# Tuning a nanobody against an acyl carrier protein

The target is an acyl carrier protein from Lactobacillaceae, and the binder is a 117-residue nanobody.

Target sequence: MTRAEIFDKIADIIADRFETDRDQINEQLNFKKDLDADSIDFVEFVLELEDTFNAEISDEDAEKLMTVGEVVDYIVAHQTEDK

Starting nanobody: QVQLVESGGGLVQAGGSLRLSCAASGISSSKILMAWYRQDPGKQRALVARIVFISGTDYDDSVKGRFTISRDNAKNTVHLQMNSLKPEDTAVYYCNAYDFREREDYWGQGTQVTVSS

Numbering runs sequentially along each chain, without an antibody scheme. All structures and binding effects here come from computation, not experiment.

The nanobody starts out against an acidic, partly hydrophobic helical face. In CDR1, K31 forms salt bridges with target E50 and D59, while L33 touches target I40. CDR2 sets F53 against target V43 and its neighbours and hydrogen-bonds to target E63. In CDR3, F100 covers target I40, V43, E44 and L47, and R101 pairs with target E50 and D51.

Each candidate mutates the incumbent, the best nanobody so far, and is compared with it.

## R50V and F100M

Is this pair neutral for binding?

Result: No, it is predicted to be detrimental.

R50 in CDR2 and F100 in CDR3 both lean on target I40. Shrinking one and removing the other's ring may uncover that hydrophobic patch, though the candidate cannot be placed reliably.

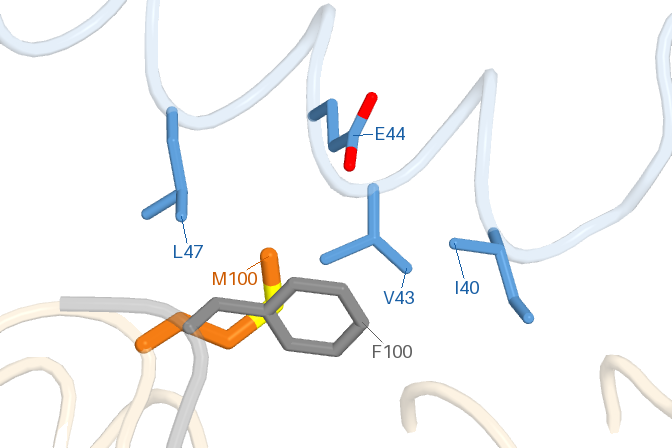
F100M beside target I40, V43, E44 and L47, with the old side chain gray, the new one orange and target residues blue. Dashes in these pictures mark polar contacts in a single prediction; the text counts only contacts that most of the models share.

## F53S and S55A

Does this variant retain, exceed or fall short of the incumbent's binding?

Result: It falls short in the prediction.

Serine cannot match F53's coverage of target F42, V43 and A62, and alanine lacks S55's hydroxyl for bonding to target E63. Either loss could matter, but the pose is uncertain.

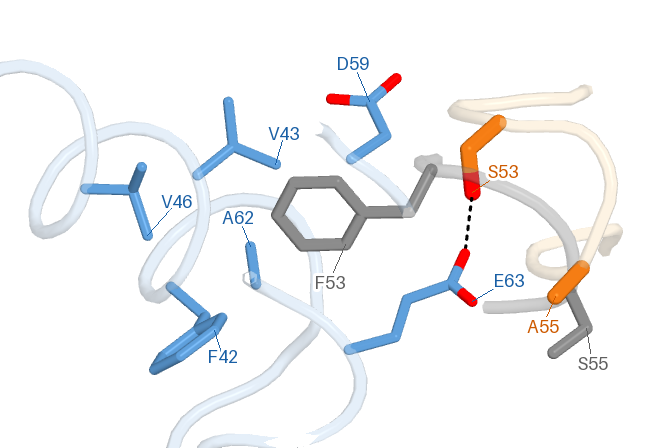
F53S and S55A near target F42, V43, A62 and E63.

## I54F, S55P and F100G

Could these mutations give a tighter hold?

Result: No, the modelled hold is looser.

Proline removes the groups S55 can donate to target E63, glycine strips away F100's hydrophobic surface, and phenylalanine adds bulk near target D59 and E60. No dependable pose emerges to test these explanations.

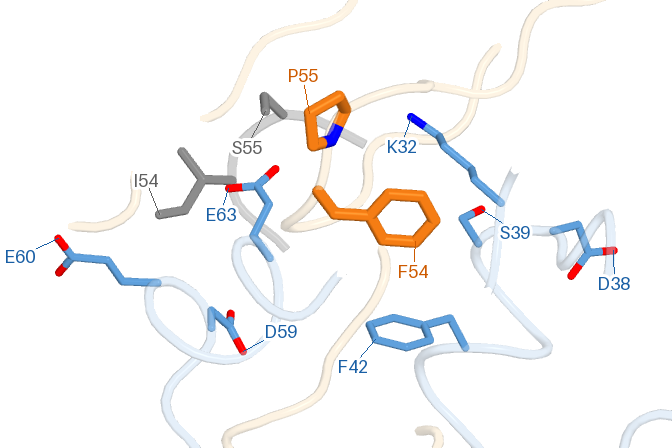
I54F and S55P, overlaid on the earlier pose, near target D59, E60 and E63.

## S29G and I54T

Is complex formation favoured or disfavoured by this pair?

Result: Favoured, by prediction, and both mutations carry forward.

I54 lay against acidic target D59 and E60, whereas T54 hydrogen-bonds to target E63, plausibly a better match for this polar edge. G29 grazes target D59, and K31 gains a backbone bond to it, although R101 loses its bridge to target D51.

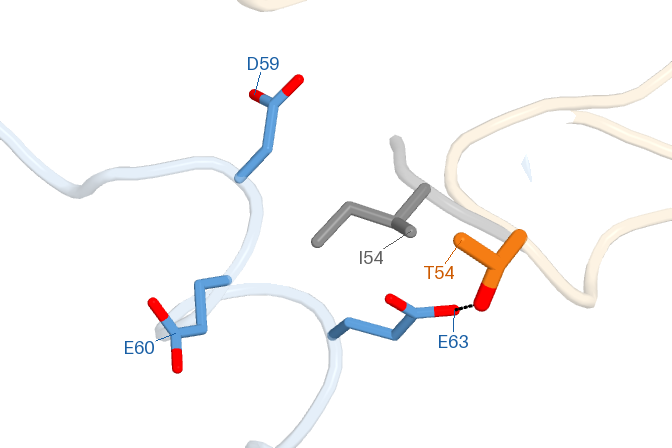
I54T beside target D59, E60 and E63.

## K31Y and T54Y

Does this variant hold the target as well as before?

Result: No, it is expected to hold less well.

Y31 keeps the backbone bonds and reaches target V46 and A62, but cannot form lysine's salt bridge with target D59. Y54 gives up threonine's side-chain bond to target E63. The added hydrophobic contact apparently fails to compensate.

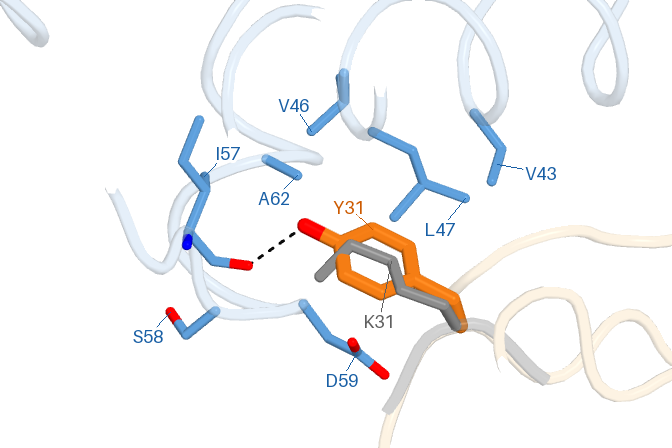
K31Y among target V43, V46, L47, D59 and A62.

## S30R and S55R

Are these arginines a neutral change?

Result: No, they are computed to be detrimental.

Positive charge sounds attractive on an acidic target, yet neither forms a salt bridge. R30 only skims target D59, and R55 keeps just the backbone bond to target E63. R101 regains target D51, but K31 loses its backbone bond to target D59.

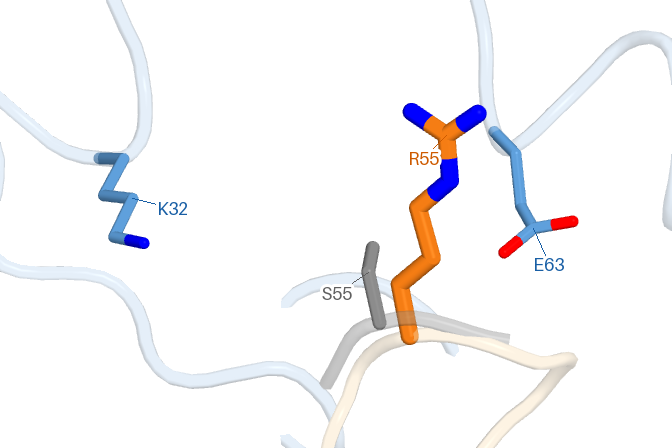
S55R near target K32 and E63.

## F53L, G56M and D58E

How does this CDR2 trio compare with the incumbent?

Result: It exceeds the incumbent's predicted binding, and all three mutations are kept.

L53 still meets target V43, D59 and E63, giving up A62. M56 rests against target S39 and E63, where glycine hardly reached S39, and T54 settles against target E63. Binder E58 makes no lasting contact. The extra packing may help, but the credit cannot be divided.

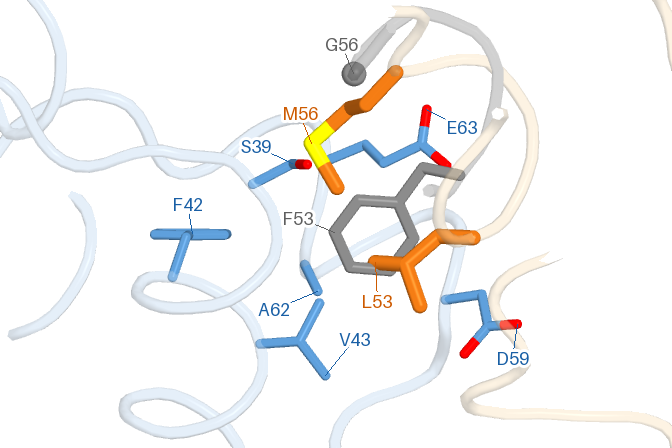
F53L and G56M near target S39, V43, D59 and E63.

## L53Y, S55T and E58D

Could these substitutions tighten the grip?

Result: No, the predicted grip is much looser.

Y53 adds target F42 and A62, T55 keeps its bonds to target E63, and binder D58 bonds to target S39. However, T54 and M56 stop packing against target E63, suggesting that the loop sits less comfortably.

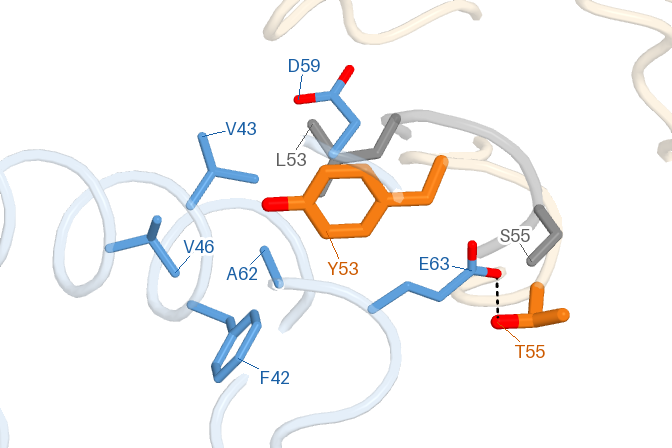
L53Y and S55T near target F42, V43, A62 and E63.

## K31H, V52Y and M56T

Do these mutations favour or disfavour the complex?

Result: They strongly disfavour it in the model.

Histidine, short and mostly neutral, probably cannot replace K31's bridges to target E50 and D59. The other mutations reshape the surface facing target S39. With no trustworthy pose, the cause remains open.

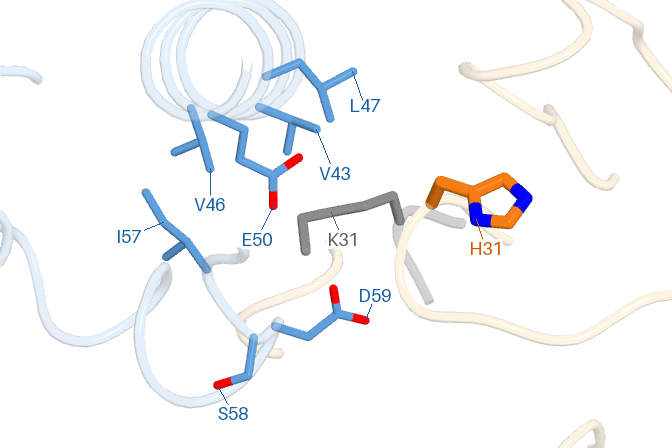
K31H, overlaid on the earlier pose, near target L47, E50 and D59.

## G29S, S30G and L33I

Does the nanobody hold on as well with this CDR1?

Result: No, its computed hold is far weaker.

I33 touches target I40 just as leucine did. Positions 29 and 30 lose their light touch on target D59, and K31 loses its backbone bond there. Packing grows elsewhere, so the contacts explain the large drop only partly.

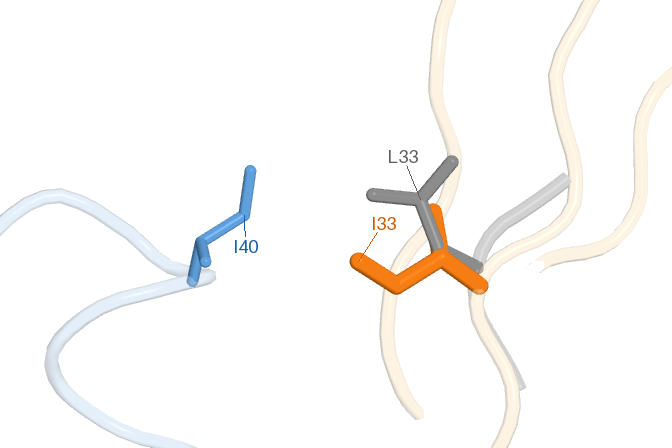
L33I beside target I40.

## K31Y and L53H

Is binding indifferent to this pair?

Result: No, predicted binding suffers.

Y31 spreads across target V43, L47 and I57 through D59, but the salt bridges to target E50 and D59 vanish. H53 leaves hydrophobic target V43 and picks up acidic E60. Once again, broader contact seems a poor substitute for charge pairing.

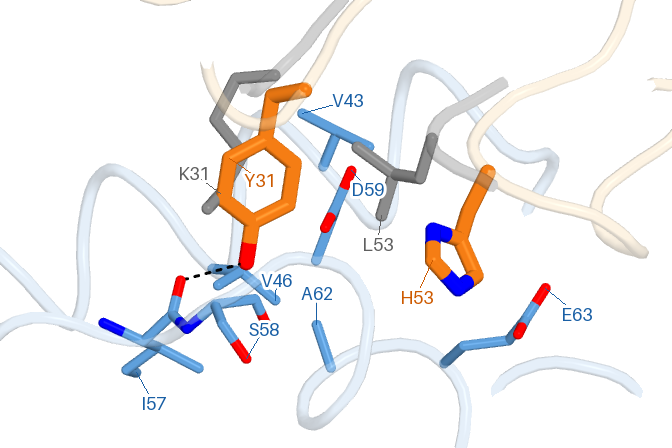
K31Y and L53H near target V43, I57, D59 and E63.

## F100M and R101W

Does this CDR3 retain, exceed or fall short of the incumbent's binding?

Result: It is predicted to fall far short.

M100 preserves contact with target I40 and V43 and adds E44. W101 still touches target L47 but cannot bridge to E50, a likely cost. K31 also loses its backbone bond to target D59.

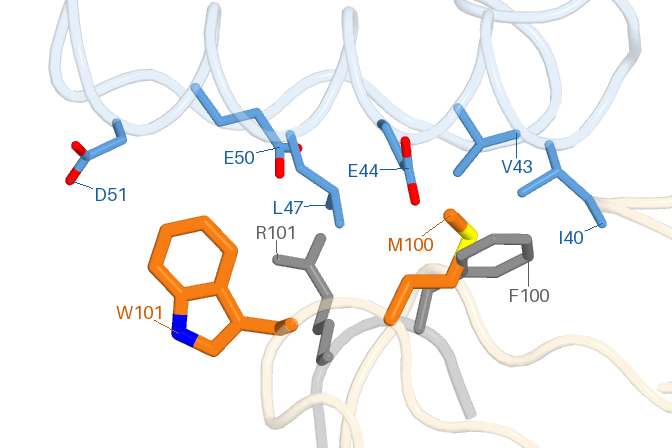
F100M and R101W near target I40, V43, L47 and E50.

## S30K, K31F and V52Y

Might these changes strengthen the hold?

Result: No, the expected hold is much weaker.

The lysine moves to position 30, leaving an uncharged ring where K31 paired with target E50 and D59. Tyrosine may also crowd target S39. These are guesses, since the binding pose is unresolved.

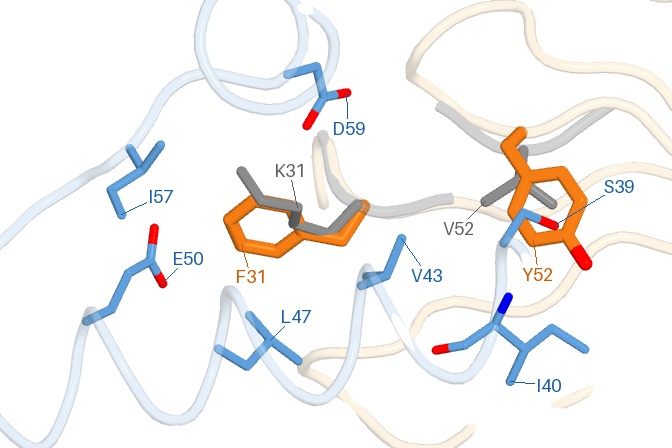
K31F and V52Y, overlaid on the earlier pose, near target S39, E50 and D59.

## L33Y and S55E

Is the complex favoured or disfavoured by this pair?

Result: Favoured in the computation, so both join the incumbent.

Y33 offers target I40 a larger side chain. E55 keeps the backbone bond to target E63 and lies against it, but trades serine's side-chain bond for a nearby like charge. That would normally repel, so the contacts do not readily explain the gain.

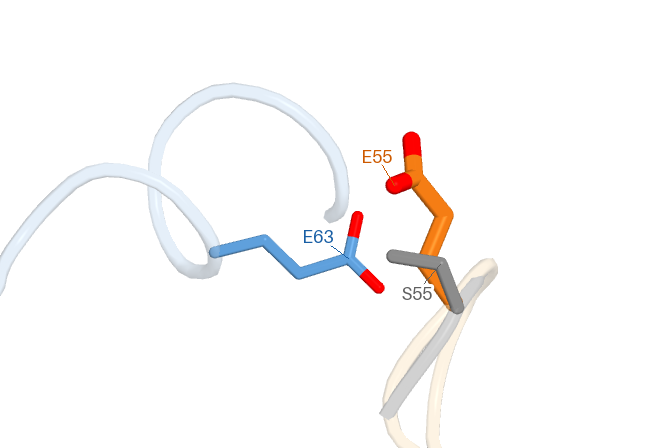
S55E beside target E63.

## L53F, E58D and F100L

Does this candidate hang on as well as the incumbent?

Result: No, it is modelled to hold far less well.

F53 extends to target F42, V46 and A62, and binder D58 bonds to target S39. Meanwhile, L100 trades target I40 for L47, T54 and M56 lose packing against target E63, and K31's backbone bond to target D59 goes. The ring may gain ground at its neighbours' expense.

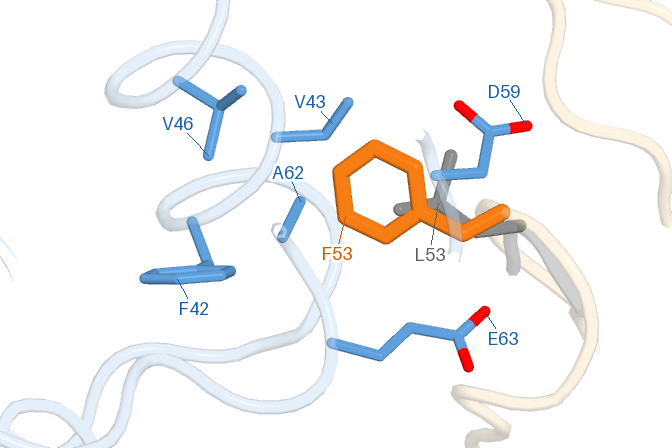
L53F among target F42, V43, V46 and A62.

## S30H, K31R and R101W

Is this combination neutral?

Result: No, it is predicted to be highly detrimental.

R31 preserves the bridges to target E50 and D59, but loses target L47 and the backbone bond to D59. Neither H30 nor W101 makes a stable contact, so R101's bridge to target E50 disappears too. Keeping the charge at position 31 appears insufficient here.

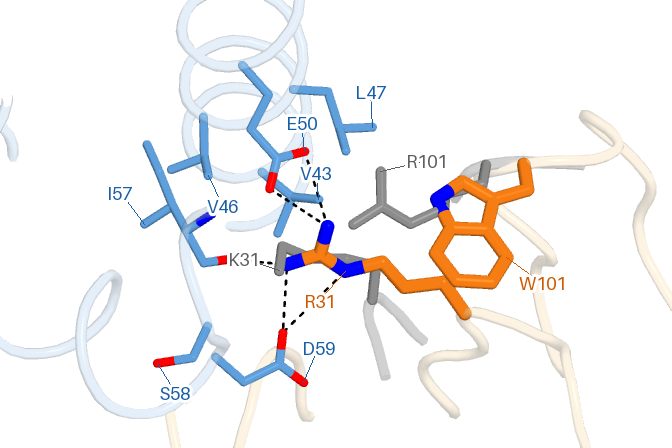
K31R and R101W near target L47, E50 and D59.

## Y33L and T54V

Does this pair match, beat or trail the incumbent?

Result: Its computed binding trails by a wide margin.

L33 still touches target I40, though K31 slips off target L47. Valine resembles threonine without the hydroxyl, so V54 loses the side-chain bond to target E63 and sits against acidic D59 and E60. That mismatch may contribute, alongside the lost tyrosine.

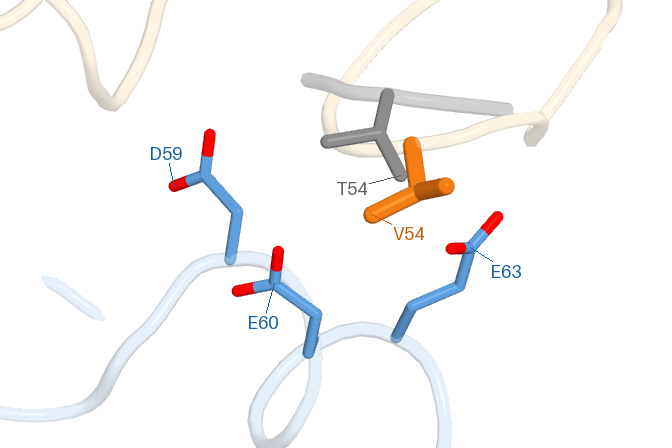
T54V beside target D59, E60 and E63.

## L53F and R101M

Could these hydrophobic replacements hold tighter?

Result: No, the predicted hold is much looser.

F53 again reaches target F42 and A62, while T54's packing against target E63 and K31's backbone bond to target D59 disappear. Uncharged M101 merely brushes target L47 and forfeits the bridge to E50. Both mutations could be costly.

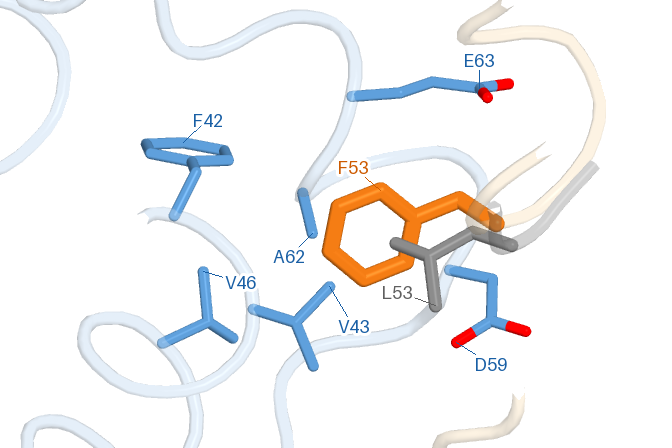
L53F near target F42, V43, D59 and A62.

## I32L, L53W and E55S

Do these mutations favour complex formation?

Result: No, it is expected to be strongly disfavoured.

Binder I32 has no regular target contact, and S55 restores a residue that previously bonded to target E63. Tryptophan may be too large for leucine's place beside target V43, but the pose is too uncertain to tell.

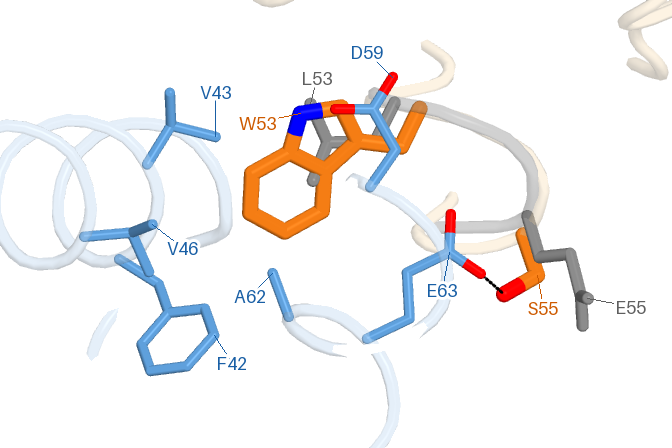
L53W and E55S near target V43, D59 and E63.

## What this target wants

The best design carries S29G, L33Y, F53L, I54T, S55E, G56M and D58E. Its predicted binding is far better than the start's, with a confidently modelled interface.

Final nanobody: QVQLVESGGGLVQAGGSLRLSCAASGISGSKIYMAWYRQDPGKQRALVARIVLTEMTEYDDSVKGRFTISRDNAKNTVHLQMNSLKPEDTAVYYCNAYDFREREDYWGQGTQVTVSS

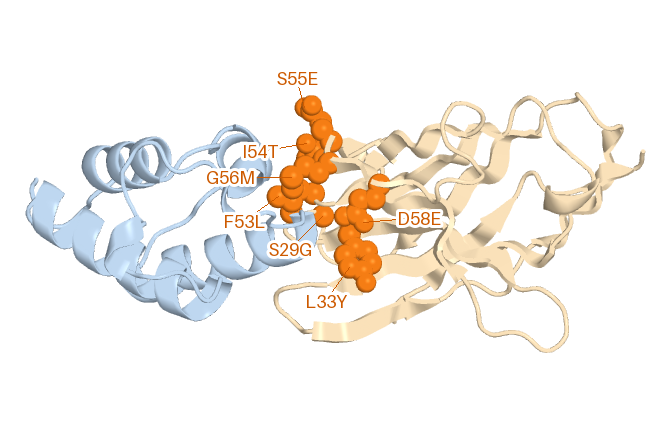
The final complex, with the target pale blue, the binder pale orange and side chains that differ from the start as orange spheres.

Mutations always came in groups, so preferences at individual positions are inferences. The predictions favour positive side chains that reach specific acids: K31 for target E50 and D59, and R101 for target E50. Between them lies target L47, which both touch. The hydrophobic patch at target I40 and V43 suits F100 and L53, with Y33 and R50 also covering I40.

Around target E63, the predictions favour a small hydroxyl-bearing residue at binder position 54, a backbone hydrogen bond from 55, and methionine at 56, which joins V52 against target S39.

They argue against replacing K31 or R101, shrinking F100, putting an aromatic in place of L53, or adding positive charge that finds no partner. Extra contacts alone are a poor guide, especially when they come at the expense of those with target E50, D59 and E63.